# Reading a nanobody interface on a glucose-subfamily IIA component

A histidine on a beta strand marks this site, with a hydrophobic patch, a second histidine and acidic loops around it. The target is the IIA component of a glucose-subfamily phosphotransferase system from Erysipelotrichales, and the binder is a 120-residue nanobody. The structures and every shift in binding are computed predictions, unconfirmed by measurement.

Target: MFGLKKKSRKVELVSPVNGKMIRLRDVPDQVFASEMMGPGVAFISNDGNICSPCDGELMTVFPTKHAIGIKAENGAEILIHFGIDTVQLEGSCFHQKIDAGKKVKKGDLIIEADIEAILEQGYSIDTPMIITNANEFHVTIHQADAVTVNTAAVISIEKK

Starting binder: DVQLVESGGGLVQAGGSLRLSCAASGFSFSRYWMYWGRQAPGKGREWVSFISPDGSLIAYASSVKGRFTISRDNAKNTLYLQMNNLKPEDTALYYCAKRLDISGDRGASWGQGTQVTVSS

Predicted structure:
Amino acid sequence: MFGLKKKSRKVELVSPVNGKMIRLRDVPDQVFASEMMGPGVAFISNDGNICSPCDGELMTVFPTKHAIGIKAENGAEILIHFGIDTVQLEGSCFHQKIDAGKKVKKGDLIIEADIEAILEQGYSIDTPMIITNANEFHVTIHQADAVTVNTAAVISIEKK
Amino acid sequence: DVQLVESGGGLVQAGGSLRLSCAASGFSFSRYWMYWGRQAPGKGREWVSFISPDGSLIAYASSVKGRFTISRDNAKNTLYLQMNNLKPEDTALYYCAKRLDISGDRGASWGQGTQVTVSS
């Protein structure tokens, strides 16, 4: 057995939610819809569970817990942002399950969102998943309709 | 009171460079996402670049990527935009904005802007 482990060149992201997948361009926010943050997809969650789309490291949980950043094993940096303007909730509808700096496995529950409470307060739950350093990779989107956590890949990311 | 004061605009030849600054006061600068936007005459507003509170996430519109560099100095409450290889298409009123997040418009504040004019 070699004494060195080869660095993974390809990572496949599964859905971080149970629900519906939509095109990023259909998110009601120009920053996400214009791909200014990078390419990606978006979701409408059925249950508010936000799970890791891949093995990696949970680099960031935003102070208000509505968004997370994950570094995949090939170095791809993934942002998952639950809802639009949801920072205004000041964390009240989000329950963090894993601390930033920890390793995560595909499907690990990271954040619980109370989607009924979020919708009741007048916020959308559109949830972009973005590759923020995509210029270093070949990114392929596998658009789907219904998704569940640990389903087939929705995005493939291969280091250039 | 929240204040965002842009400076550094002016007239420049195509291919030239300018450095814009945005001095911020009246809020906790280090907690906010900071944006540069622009509006050319007769056109809608567009976002040019943004930077996260700690500087770890940065993005650019495709029209300026590779030519413009956003930065922030949280100790000086100042946002910067280095603009290189300027083109006539970059002519616009440039303004900075504070936002609580990378998306949405709630809680946003804007400066009055600084004019950049690029002659051919």

Numbering is sequential along each chain, without an antibody scheme. In the binder's CDR3, D101 hydrogen-bonds to target H66 and H81, I102 lies against target F32, L79 and H81, and R106 forms a salt bridge with target D85. Binder W47, F50 and A59 gather around target M36. Each trial mutates the best design so far, the incumbent.

## Trial 1: L100R, S103T, R106H

Introducing L100R, S103T and R106H is predicted to lower binding. In the incumbent, L100 rests on target V87, S103 meets target D29 and F32, and R106 engages target D85, Q88, G122 and Y123. The variant has no reliable pose, so I can only infer that a charge beside valine or a missing salt bridge is costly.

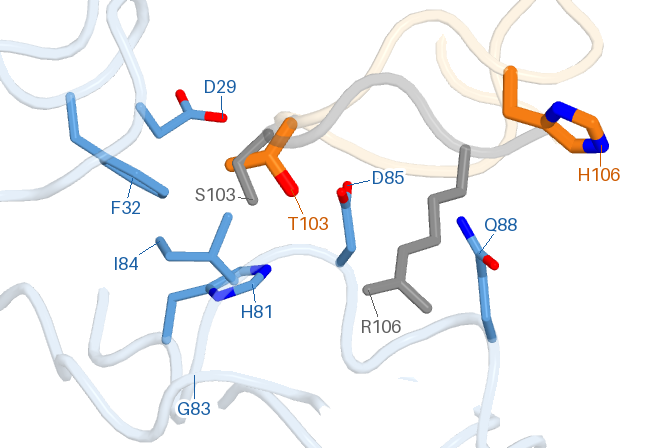
R106H and S103T, with old side chains in gray and new ones in orange, sit among target residues in blue, including D29, F32, D85 and Q88. The close-ups each come from a single predicted structure, whose polar contacts are dashed; the description keeps to bonds found in a majority of the models.

## Trial 2: D101P, G104D

If the binder takes D101P and G104D, it is expected to bind far less strongly. The new contacts are uncertain, but proline cannot reproduce D101's hydrogen bonds to the target histidines. G104 bonds through its backbone to target D29, so an aspartate there may also set acid against acid.

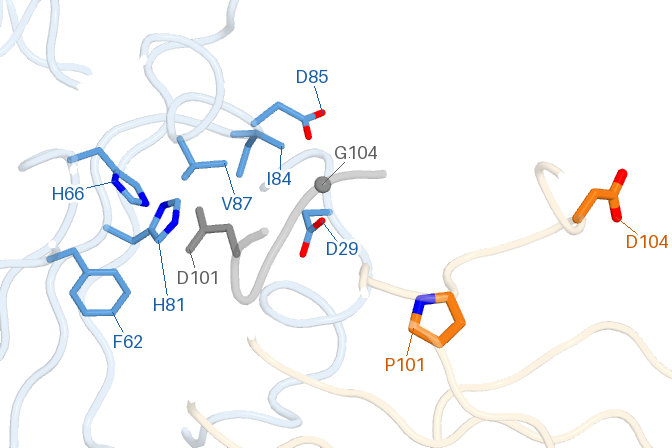
D101P and G104D are laid onto the earlier design's pose, near target D29, H66 and H81.

## Trial 3: L57Q, I102F, G104F

With L57Q, I102F and G104F, the modelled binder appears to bind far less tightly. L57 only grazes target T132, whereas I102 and G104 sit directly on the site. Two added rings could crowd CDR3, though the variant cannot be placed well enough to show it.

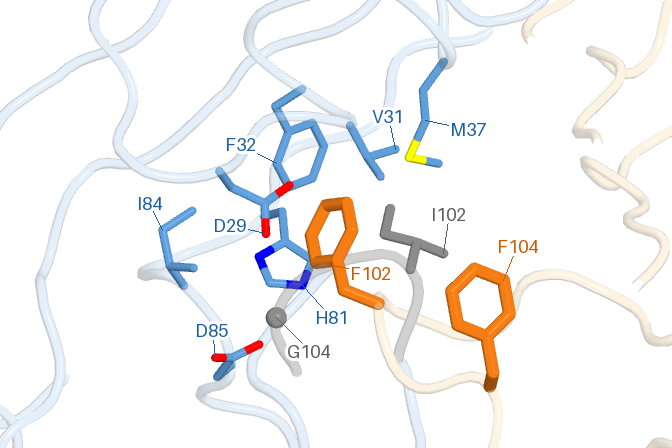
I102F and G104F are shown with target D29, F32, M37 and H81.

## Trial 4: R99H, G107S

The R99H and G107S variant underperforms the incumbent in predicted binding. R99 brushes target D29 and V31, and G107 just reaches target Q88. Such faint contacts do not explain the loss, and there is no dependable new pose to consult.

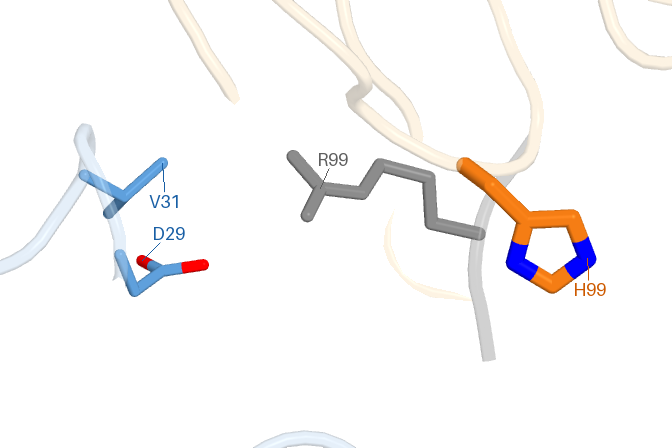
R99H is laid onto the earlier design's pose beside target D29 and V31.

## Trial 5: G104L, D105N

Introducing G104L and D105N is computed to weaken binding. Both original residues bond through their backbones, G104 to target D29 and D105 to target D85. The variant's placement is unresolved, but glycine allows turns that leucine resists, so the loop's shape may suffer.

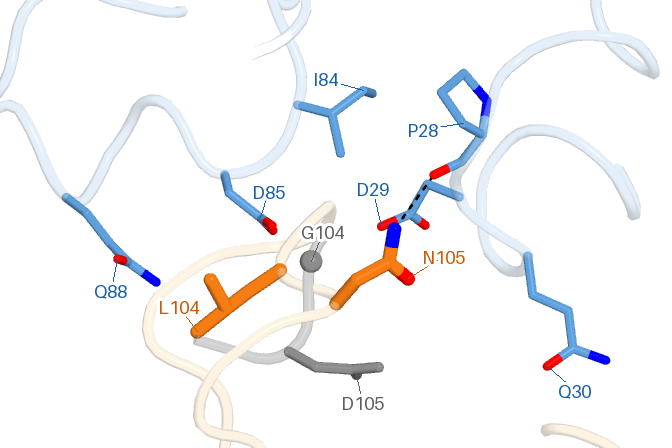
G104L and D105N appear near target D29, Q30, I84 and D85.

## Trial 6: G104A, D105F

If the binder carries G104A and D105F, it is predicted to bind much less strongly. The same backbone bonds to target D29 and D85 are at stake, again without a trustworthy pose. Perhaps even a methyl is unwelcome at binder position 104, although the phenylalanine could equally be responsible.

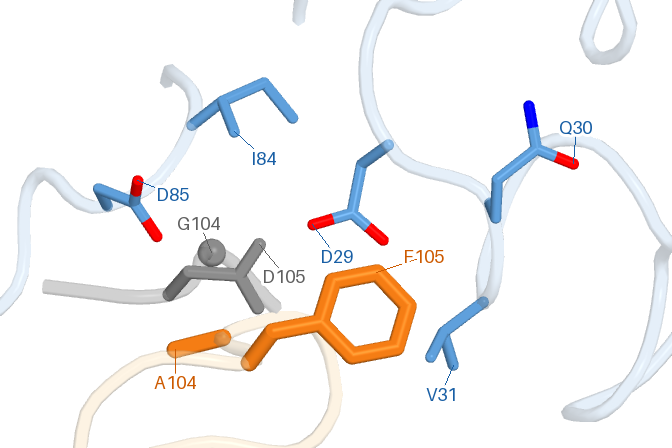
G104A and D105F are drawn with target D29, V31, I84 and D85.

## Trial 7: L57M, A108T

With L57M and A108T, the binder appears to bind more tightly in the prediction, and this variant becomes the incumbent. M57 keeps leucine's light touch on target T132 and adds one on target M37, while binder position 108 makes no steady contact before or after. A flexible methionine may suit the rim of the hydrophobic patch, but the contacts explain little and neither mutation is isolated.

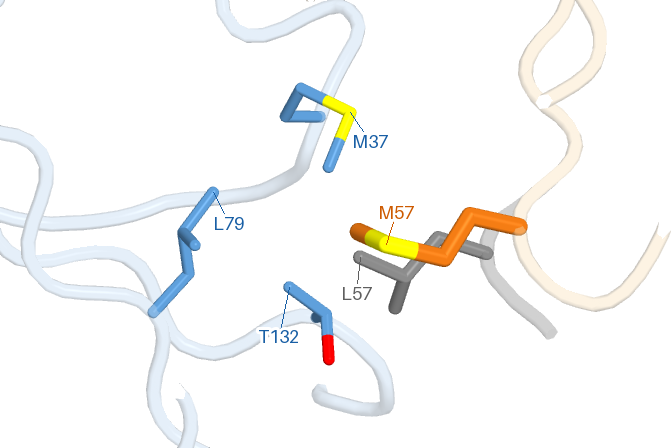
L57M is shown beside target M37, L79 and T132.

## Trial 8: F50W, I102M, G104K

Predicted binding of the F50W, I102M and G104K variant falls far short of the incumbent's. In the incumbent, F50 covers target V31, M36 and M37, and I102 now nestles among target F32, M37, F62 and L79. No convincing pose emerges for the variant. Lysine might seem a natural partner for target D29, but it replaces the glycine, and the larger ring at binder position 50 may also fit poorly.

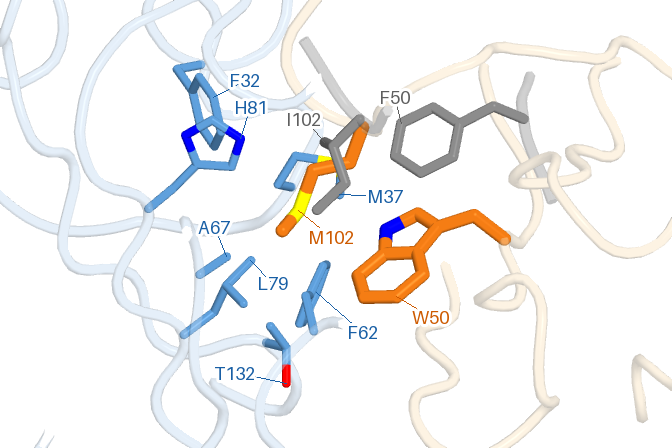
I102M and F50W appear with target F32, M37, F62 and L79.

## Trial 9: F50M, R106Y

Introducing F50M and R106Y is predicted to leave binding about the same, and the incumbent stays. M50 holds target M36 and M37 but loses V31, while binder A59 gains target M37. Y106 gives up the salt bridge and several hydrogen bonds, keeping a backbone bond to target D85 and packing against target Q88. The salt bridge therefore seems dispensable in this combination, though one mutation may be offsetting the other.

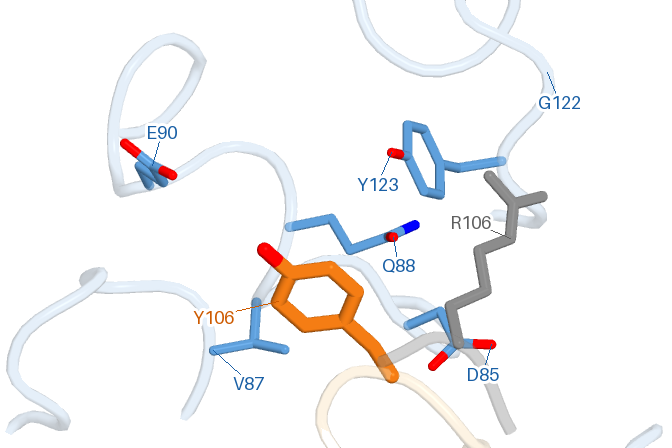
R106Y is shown among target D85, Q88, G122 and Y123.

## Trial 10: I102M, S103T, G107L

If the binder receives I102M, S103T and G107L, it is expected to bind less strongly. Each packs more extensively: M102 adds target H81, T103 adds target D29, H81 and I84, and L107 settles on target Q88. However, binder W33 leaves target F62, and binder R106 loses its backbone bonds to target D85 and Q88. My reading is that extra bulk displaces contacts that matter more.

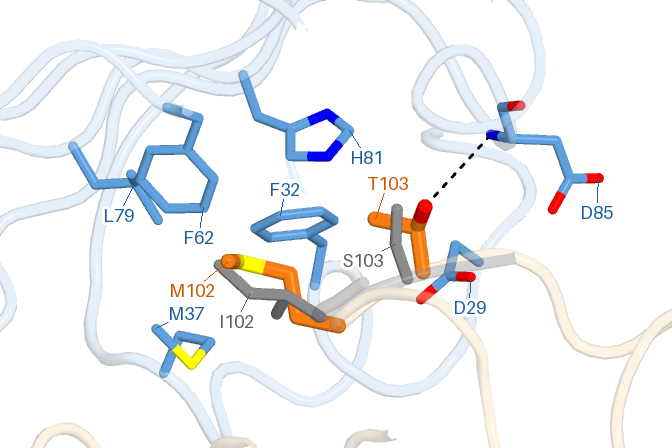
I102M and S103T are drawn near target D29, F32, F62 and H81.

## Trial 11: D105F, R106G

With D105F and R106G, the binder appears to hold the target far less tightly in the model. Both positions still bond through their backbones to target D85, but the arginine's salt bridge and its contacts with target Q88, G122 and Y123 disappear. Unlike tyrosine, glycine offers no packing in exchange. That may explain the loss, though D105F may contribute.

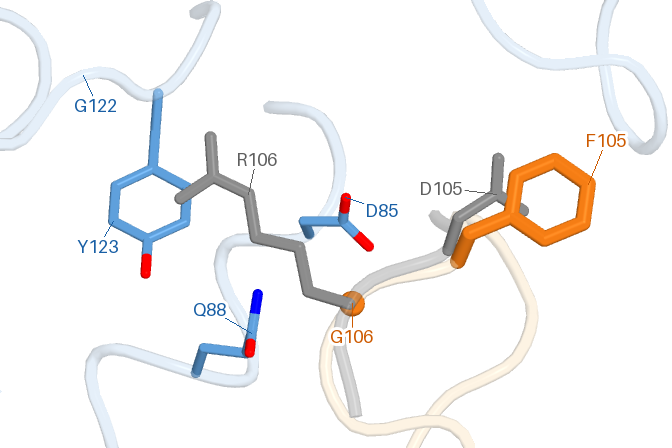
R106G and D105F appear beside target D85, Q88, G122 and Y123.

## Trial 12: W33F, S103V, R106A

The W33F, S103V and R106A variant trails the incumbent in computed binding. F33 still meets target F62, and V103 spreads from target F32 onto D29, H81 and I84. A106 stays against target D85 and Q88, without the salt bridge or the reach to Y123. Binder F50 and A59 both lose target M36, suggesting that the nanobody sits differently.

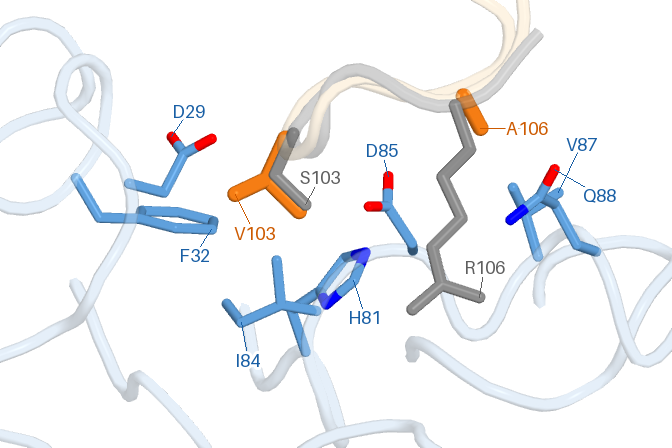
S103V and R106A are shown with target F32, I84, D85 and Q88.

## Trial 13: D101E, G107R

Introducing D101E and G107R is predicted to lower binding sharply. E101 keeps the bonds to the target histidines, R107 leans on target Q88, and binder S103 picks up target I84 and the backbone of D85. Yet binder D105 and R106 lose their backbone bonds to the target. The longer acid or the bulky arginine may push that stretch out of register.

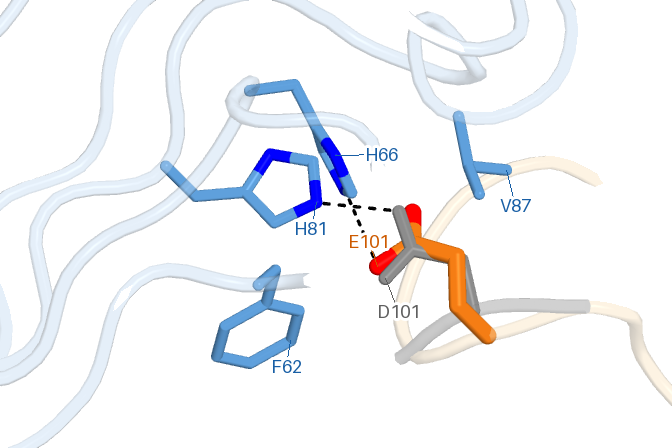
D101E is drawn with target F62, H66, H81 and V87.

## Trial 14: A59S, I102L, R106Q

If the binder is given A59S, I102L and R106Q, it is expected to bind far less strongly. S59 trades packing against target M36 for a bond to its backbone, and L102 keeps isoleucine's partners while adding target H81. Q106 hydrogen-bonds to target Q88 but lacks the salt bridge and backbone bonds. Since the tolerated tyrosine keeps a backbone bond to target D85, I suspect that loss, without excluding the other mutations.

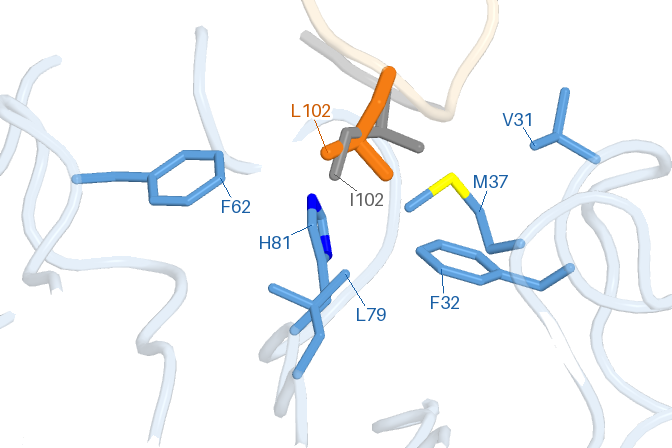
I102L sits among target F32, M37, F62, L79 and H81.

## Trial 15: R31D, S56N, S103G

With R31D, S56N and S103G, the modelled binder appears to bind far more tightly, and it becomes the incumbent. Binder positions 31 and 56 make no steady contact in either form. Where S103 presses on target F32, G103 only skims target D29, V31 and F32. Binder W47 gains target V31 and binder L100 gains target Q88, although binder D105 now lies near the like charge of target D85. Removing a side chain may let the nanobody settle closer, but no single mutation can take the credit.

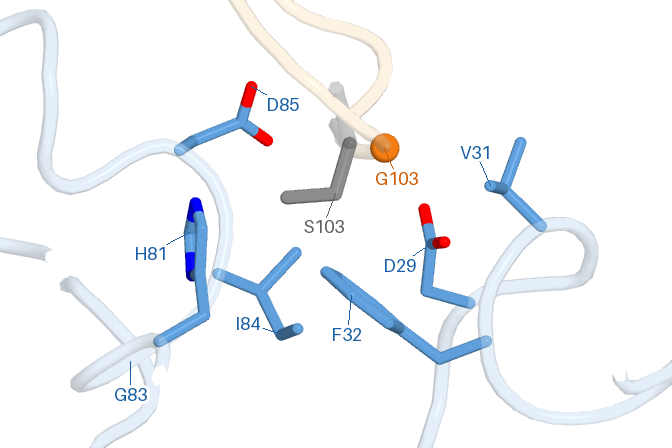
S103G is shown near target D29, V31, F32 and H81.

## The final design and what the target favors

The best design carries L57M and A108T from trial 7, plus R31D, S56N and S103G from trial 15. It is predicted to bind far better than the start, with moderate confidence in its modelled interface.

Final binder: DVQLVESGGGLVQAGGSLRLSCAASGFSFSDYWMYWGRQAPGKGREWVSFISPDGNMIAYASSVKGRFTISRDNAKNTLYLQMNNLKPEDTALYYCAKRLDIGGDRGTSWGQGTQVTVSS

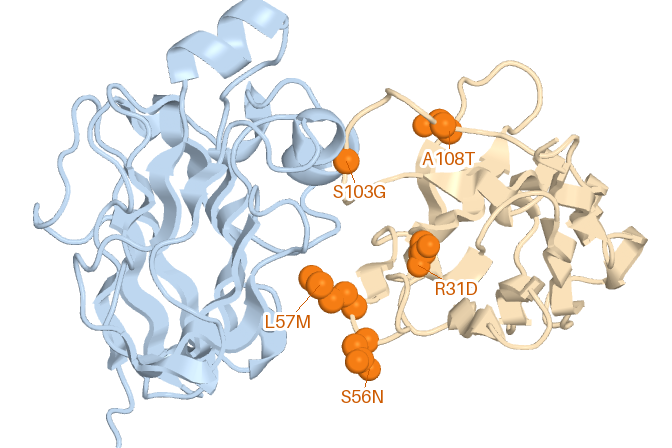
The whole final complex shows the target in pale blue and the binder in pale orange, with side chains that differ from the start as orange spheres.

The predictions favor a compact CDR3 with a short acid at 101 facing target H66 and H81. Aliphatic residues flank it, L100 against target V87 and Q88, and I102 against target F32, M37 and F62. Binder W33, W47, F50 and A59 complete the nonpolar cover over target F62, V31, M36 and M37.

They also favor glycines at binder 103 and 104, and a backbone that bonds from 104 to target D29 and from 105 and 106 to target D85. Position 106 seems to need that backbone bond together with a substantial side chain against target Q88. Arginine serves, and so does tyrosine alongside F50M.

The models disfavor designs that replace binder G104 or G107, put a branched side chain at 103, or lengthen the acid at 101. Because every mutation comes with others, these remain inferences. The recurring warning is that extra local packing does not improve predicted binding when the loop's backbone bonds are lost along the way.